# Single changes to a nanobody against TonB

The target was the energy transducer TonB from an Acetobacteraceae bacterium, possibly a single domain of it: MILGTGRVEGAVSRGVTRIDQRPPTYPYESRLRNEEGTVVLVLRVGTRGQVVDVQLLTSSGYRRLDAQAMQDAWTWRFNPKVENGQPVEATVRAPVTFRLTR

The starting binder was a nanobody: QVQLQESGGGLVQPGGSLRLSCAASGSGDPLDLMGWYRQVPGKERELVATISVEGNPHFADSARGRFTISRGNAKNTVYLQMNNLKPEDTAVYYCWSLDVSTGTGPTWGQGTQVTVSS

Backbone model:
Amino acid sequence: MILGTGRVEGAVSRGVTRIDQRPPTYPYESRLRNEEGTVVLVLRVGTRGQVVDVQLLTSSGYRRLDAQAMQDAWTWRFNPKVENGQPVEATVRAPVTFRLTR
Amino acid sequence: QVQLQESGGGLVQPGGSLRLSCAASGSGDPLDLMGWYRQVPGKERELVATISVEGNPHFADSARGRFTISRGNAKNTVYLQMNNLKPEDTAVYYCWSLDVSTGTGPTWGQGTQVTVSS
Repeated sequence: MILGTGRVEGAVSRGVTRIDQRPPTYPYESRLRNEEGTVVLVLRVGTRGQVVDVQLLTSSGYRRLDAQAMQDAWTWRFNPKVENGQPVEATVRAPVTFRLTR
Repeated sequence: QVQLQESGGGLVQPGGSLRLSCAASGSGDPLDLMGWYRQVPGKERELVATISVEGNPHFADSARGRFTISRGNAKNTVYLQMNNLKPEDTAVYYCWSLDVSTGTGPTWGQGTQVTVSS
């Protein structure tokens, strides 16, 4: 960012980003029952890019979808947040949308 | 209000096996997710395994192939069978459960120590 002609700090700062972009697992029973919606999760991403906590912020309206989204979120991997050259814990808001094809 | 009680930890030699058990009380319905995390002092906790109310498991890479997970929905119990244990499996293992109807995060147990050392 500020990398002109001046001395650059020895540290890099960047936000957390998700490494994998797999679509959510759609529960079979949810497909049969035409359940759709968006689950909004709050994740804590640790210094190694692993998810260390998952909280439900907004329900999809369907328990099965909510649980599936939370189970999938524990498997996600991130590039960790970096401040001054050090990986730090970050909080990430993650919407997960379940939509049946038309 | 869900409460979790772990058991089954202990000292074991490399290559050995342990079975962890956890019972949840305070819920009449099967919990949406149950599972296990572990934490080495001074490090962040990490996932070991989860299992859904339908019995669908997920394992961390470090556990896949060596550990299995099962649950009893009638009593909200979860079990972690750990085989071929290695020194790097030494950690405090926490039972973990989620009831999505509460709108809050998961409930954690107090932990049980697993030590793998010769």

The site centred on a helical stretch of TonB from Arg63 to Thr75, which mixes charged and polar side chains with hydrophobic Ala67, Met70 and Trp74. It also took in the strand from Val52 to Leu56 and neighbouring loops. Every structure here was computed and every binding outcome inferred from those models, with nothing measured. Numbering is sequential along each chain and follows no antibody scheme.

## D32S

The first design replaced the binder's Asp32, in CDR1, with a small, neutral serine. The starting nanobody could not be placed reliably on TonB, so the aspartate had no assignable partners. The change probably weakened binding, going by the prediction. The pose stayed uncertain, and the starting sequence remained the incumbent, the best design so far.

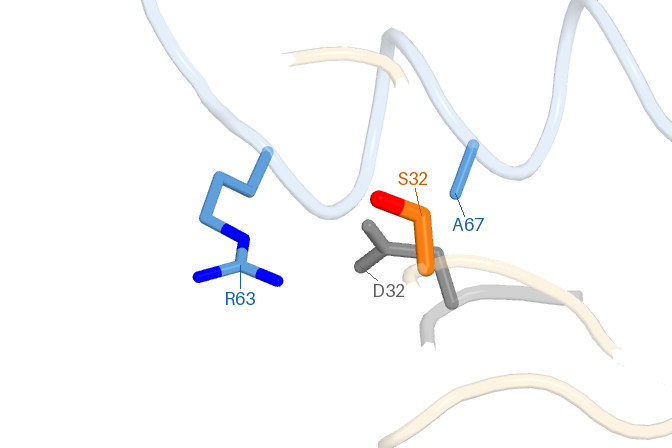
D32S near target Arg63 and Ala67, with the old side chain in gray, the new one in orange and target residues in blue. The close-ups each come from a single predicted structure, whose polar contacts are dashed; the discussion ignores those that don't recur across predictions.

## H58Y

In CDR2, the binder's His58, whose contacts were likewise unknown, became tyrosine. I'd call this neutral for predicted binding. The larger aromatic ring did not settle the pose, and histidine was retained.

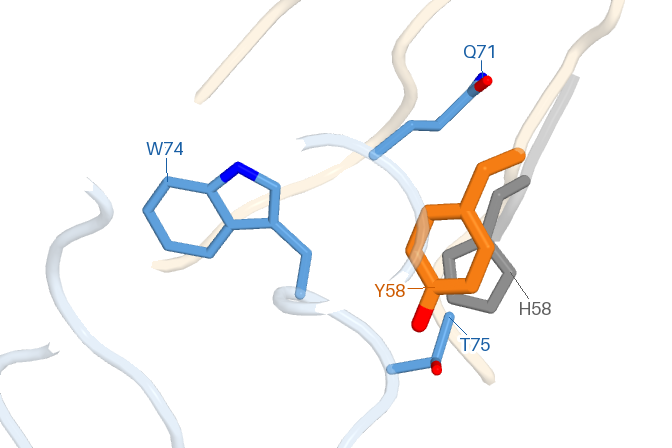
H58Y with target Gln71, Trp74 and Thr75.

## W96R

Trp96, at the base of the binder's CDR3 and without defined partners, was changed to arginine. With this change, the binder was expected to bind less strongly. Losing a broad aromatic surface may have mattered, but there was no trustworthy pose to test that idea against, and tryptophan stayed.

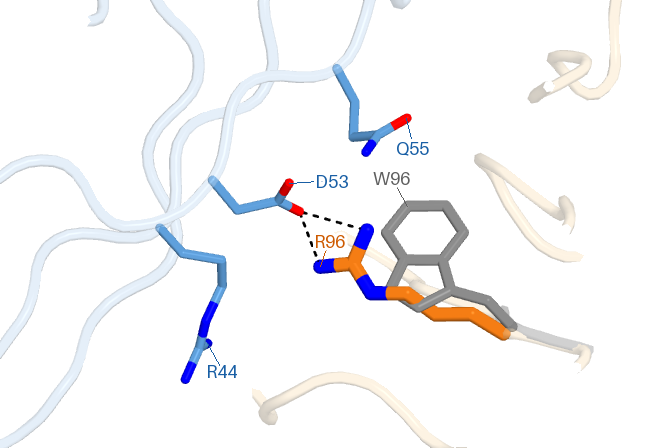
W96R with target Arg44, Asp53 and Gln55, the old binder superimposed on the new pose.

## V100S

The binder's Val100, in CDR3, also had no established contacts when it was exchanged for serine. The modelled result was a looser binder, which was dropped. Its placement was unresolved, so I can only suggest that the position needed more hydrophobic surface than serine offered.

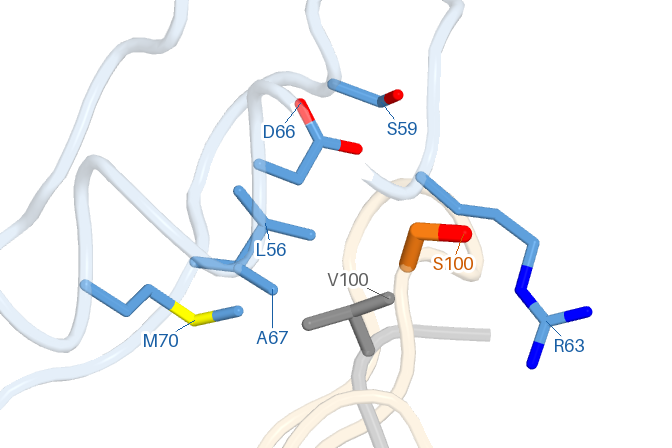
V100S with target Leu56, Ser59, Arg63, Asp66, Ala67 and Met70.

## T50F

This design put phenylalanine in place of the binder's Thr50, a CDR2 residue with undetermined neighbours on TonB. I'd count it a loss for predicted binding. A bulky ring may have fitted poorly where a small polar group had been, though no dependable pose showed this. Threonine was kept.

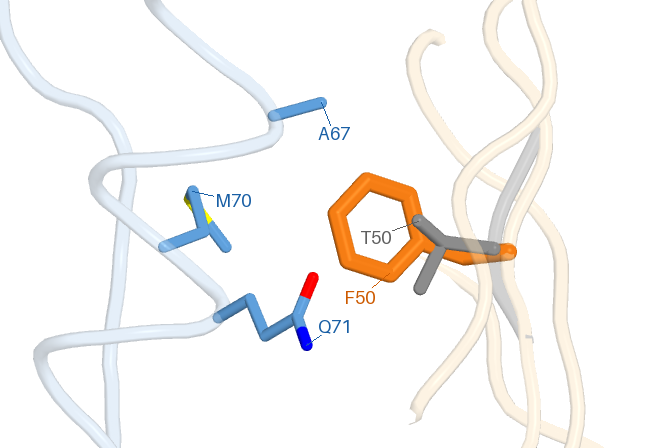
T50F with target Ala67, Met70 and Gln71, the old binder overlaid on the new pose.

## D32K

The binder's Asp32, still without known partners, became lysine, reversing its charge. So altered, the nanobody was predicted to hold TonB less strongly, and the change was discarded. The geometry remained unclear, but both serine and lysine had removed a negative charge that might have been useful.

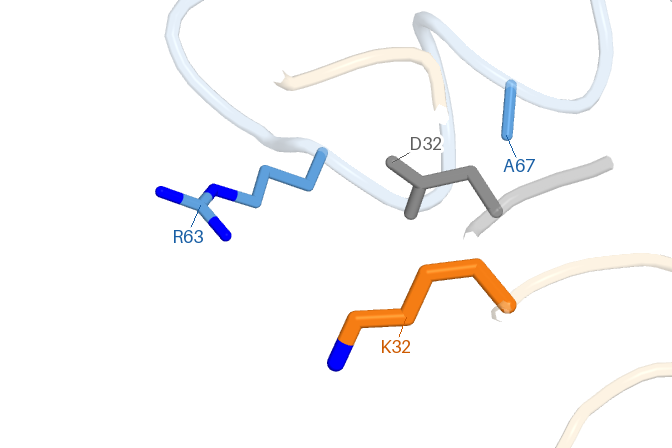
D32K beside target Arg63 and Ala67.

## D32E

Glutamate at the same unplaced binder position kept the charge of Asp32 and added a methylene. This probably left binding weaker, according to the model, again without a reliable pose. Charge alone therefore could not explain the preference for aspartate, whose shorter reach or effect on the loop may also have counted. The incumbent stood.

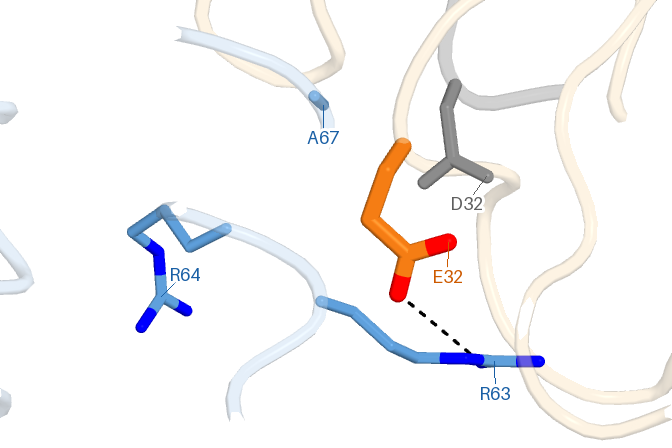
D32E beside target Arg63, Arg64 and Ala67.

## V100L

The binder's Val100, its contacts still undefined, was lengthened to leucine. I'd call this a winner for predicted binding, by a large margin, and it became the incumbent.

The complex now had a well-defined pose, with Leu100 resting against target Arg63, Asp66 and Ala67. Even charged residues offer nonpolar surface along their stems, and leucine plausibly reached far enough to use it. That would fit the order at this position, with serine below valine and valine below leucine.

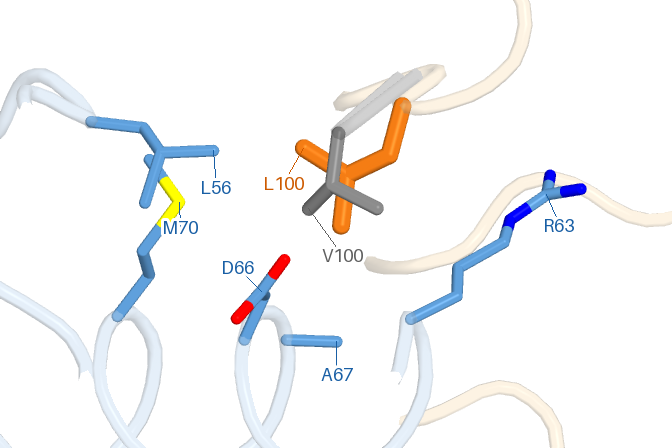
V100L among target Leu56, Arg63, Asp66, Ala67 and Met70.

## G105R

On the Leu100 background, arginine replaced the binder's Gly105, a CDR3 residue that only grazed target Gln55. With arginine there, the binder was expected to bind more strongly, and the change was carried forward.

Arg105 lay against Gln55 and hydrogen-bonded to it. The binder's adjacent Thr104 also gained packing and a backbone-to-backbone hydrogen bond with target Leu56. The benefit may thus have come from seating this part of the loop along the target strand as well as from the arginine's own contacts.

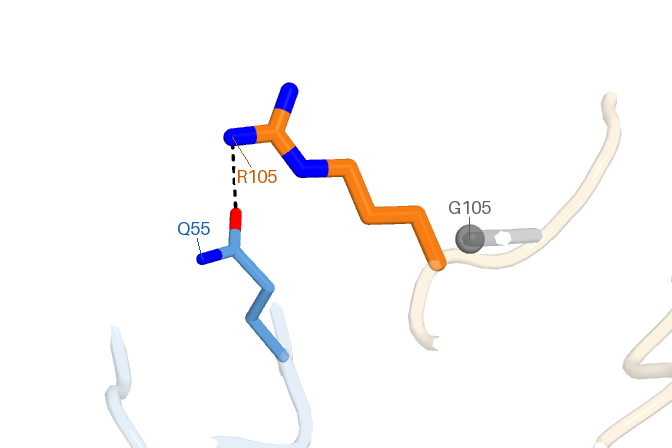
G105R next to target Gln55.

## S52K

The binder's Ser52, in CDR2, was in marginal contact with target Gln71 before becoming lysine. Binding was probably about as tight as before, by the prediction. Lys52 hydrogen-bonded to target Gln68 and leaned on Gln68 and Gln71, but the salt bridge between binder Glu54 and target Arg64 disappeared. Gain and loss may have cancelled, and serine stayed.

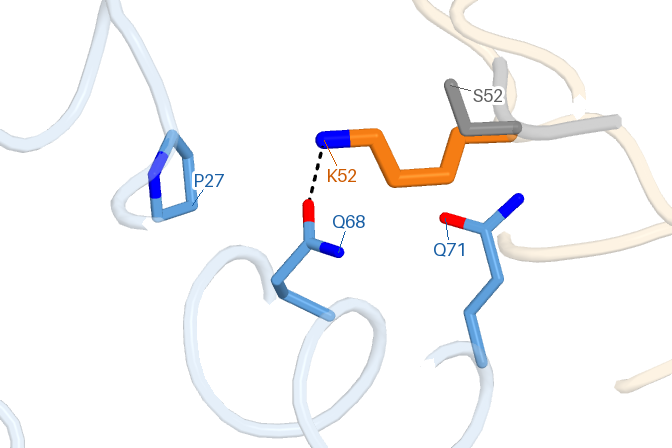
S52K with target Pro27, Gln68 and Gln71.

## S52L

Leucine was then tried in place of the same binder serine, at the fringe of target Gln71. I'd rate it neutral for modelled binding. Leu52 nestled against target Ala67, Gln68 and Gln71 without displacing the incumbent. Perhaps covering polar glutamines with a hydrocarbon cost about as much as the packing returned.

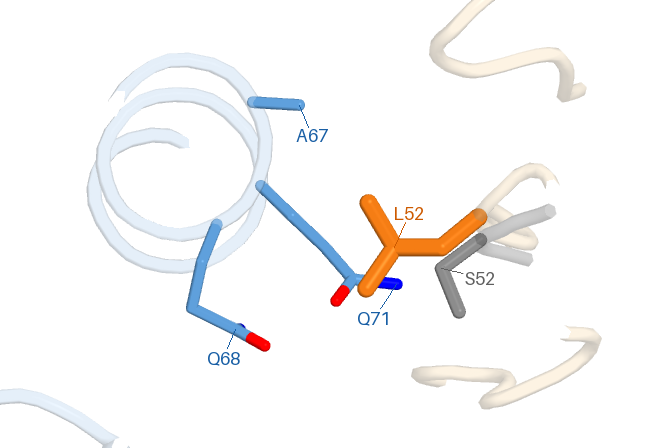
S52L with target Ala67, Gln68 and Gln71.

## H58K

Lysine replaced the binder's His58, which in the incumbent hydrogen-bonded to target Gln71 and Asp72 and sat against Gln71 and Thr75. Changed this way, the binder was predicted to bind more strongly, and it became the incumbent.

Lys58 kept the packing with Gln71, formed a salt bridge with Asp72 and reached target Thr25 with a hydrogen bond. A flexible, fully charged side chain probably suited the aspartate better than histidine did. Uncharged tyrosine had brought no gain, although on an earlier background.

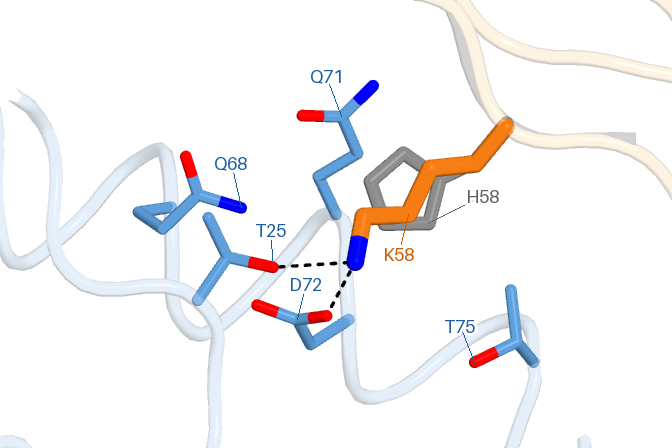
H58K among target Thr25, Gln68, Gln71, Asp72 and Thr75.

## S101G

The binder's Ser101, in CDR3, just brushed target Arg63 and was trimmed to glycine. This left computed binding about where it had been. Glycine made the same glancing contact, suggesting that the serine hydroxyl contributed little, and the change was not adopted.

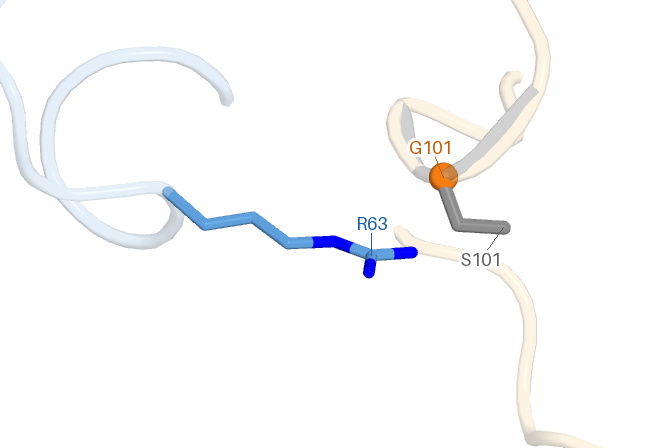
S101G near target Arg63.

## L98I

Leu98 in the binder's CDR3, which rested on target Met70, was swapped for its isomer isoleucine. I'd call that a draw for predicted binding, so leucine stayed.

Ile98 still met Met70. Binder Thr50 and Pro106 gained contact with target Trp74, while binder Thr104 lost its hydrogen bond to target Gln55, and binder Arg105 lost a salt bridge it had by then formed with target Asp53. The altered branching seemed to trade polar contacts on the strand for packing on the helix.

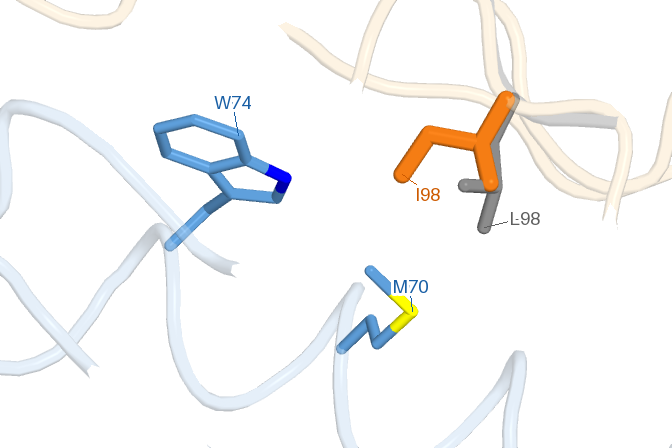
L98I with target Met70 and Trp74.

## L100V

This design returned the binder's Leu100, lying against target Arg63, Asp66 and Ala67, to valine. With that reversion, the nanobody was expected to bind far less strongly, and leucine was retained.

Val100 still touched Arg63 and Ala67 but no longer Asp66. Binder Asp32 picked up contact with Ala67, whereas framework Glu44 lost its packing against target Gly46 and Thr47 and a hydrogen bond to Thr47. I infer that the shorter side chain shifted how the whole nanobody sat, in a way that Arg105 and Lys58 could not offset.

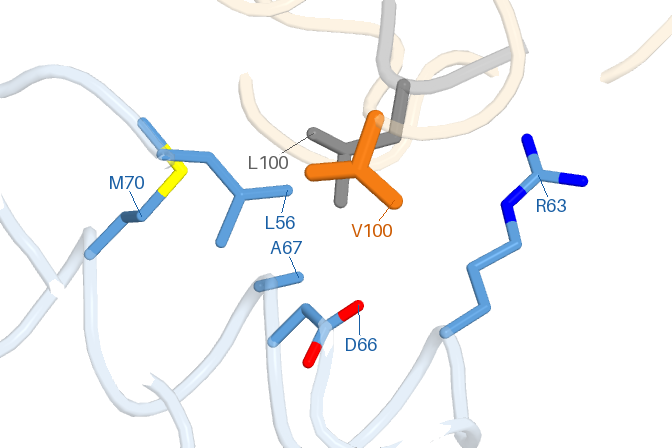
L100V among target Leu56, Arg63, Asp66, Ala67 and Met70.

## S101E

The binder's Ser101, lightly touching target Arg63, became glutamate. Predicted binding was essentially unchanged, and the incumbent stood. Glu101 formed a salt bridge with Arg63, and binder Pro106 gained contact with target Trp74. The bridge may have added little because binder Asp32 and Asp99 already paired with that arginine in the incumbent.

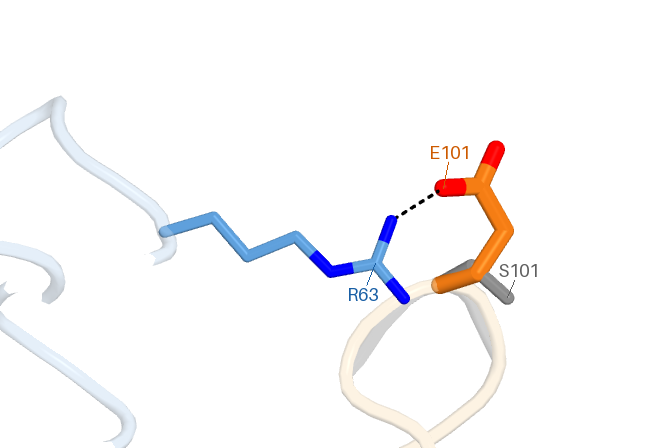
S101E near target Arg63.

## The final design

The best design carried V100L, G105R and H58K, and was predicted to bind far better than the start, with a confidently modelled interface: QVQLQESGGGLVQPGGSLRLSCAASGSGDPLDLMGWYRQVPGKERELVATISVEGNPKFADSARGRFTISRGNAKNTVYLQMNNLKPEDTAVYYCWSLDLSTGTRPTWGQGTQVTVSS

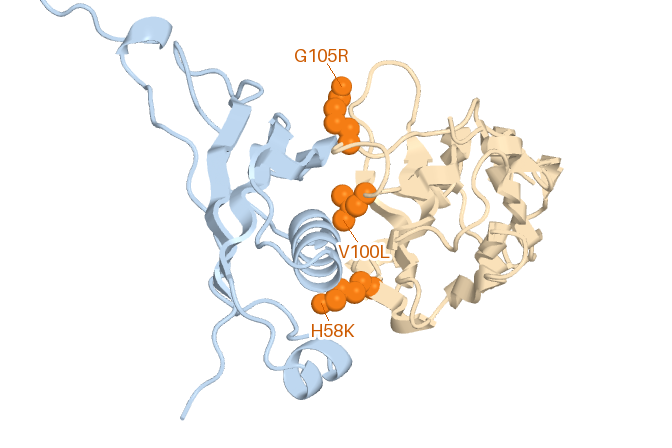
The whole final complex, with TonB in pale blue, the nanobody in pale orange and side chains that differ from the start as orange spheres.

## What this target wants from a binder

Above all, the predictions favored leucine at binder position 100, a hydrophobic side chain long enough to span target Arg63, Asp66 and Ala67. They also favored long, positive side chains at binder positions 58 and 105: lysine reaching target Asp72 and Thr25, and arginine lying along target Gln55 and pairing with Asp53, beside the backbone bond from binder Thr104 to target Leu56.

In the final model, binder Leu33 and Leu98 covered target Met70, while binder Leu47 and Trp96 covered target Trp74. The binder's acidic Asp32 and Asp99 met target Arg63, its Glu54 met Arg64, and its Thr50 hydrogen-bonded to Gln71. Framework Glu44 and Arg45 engaged target Thr47 and Asp53 respectively, although each also sat near a like charge and neither was varied.

The predictions argued against shortening binder residue 100 and, on the starting background, against serine, lysine or glutamate at 32, phenylalanine at 50 and arginine at 96. Binder positions 52, 98 and 101 tolerated the changes tried, but extra contacts there, even a salt bridge, brought no clear gain in predicted binding.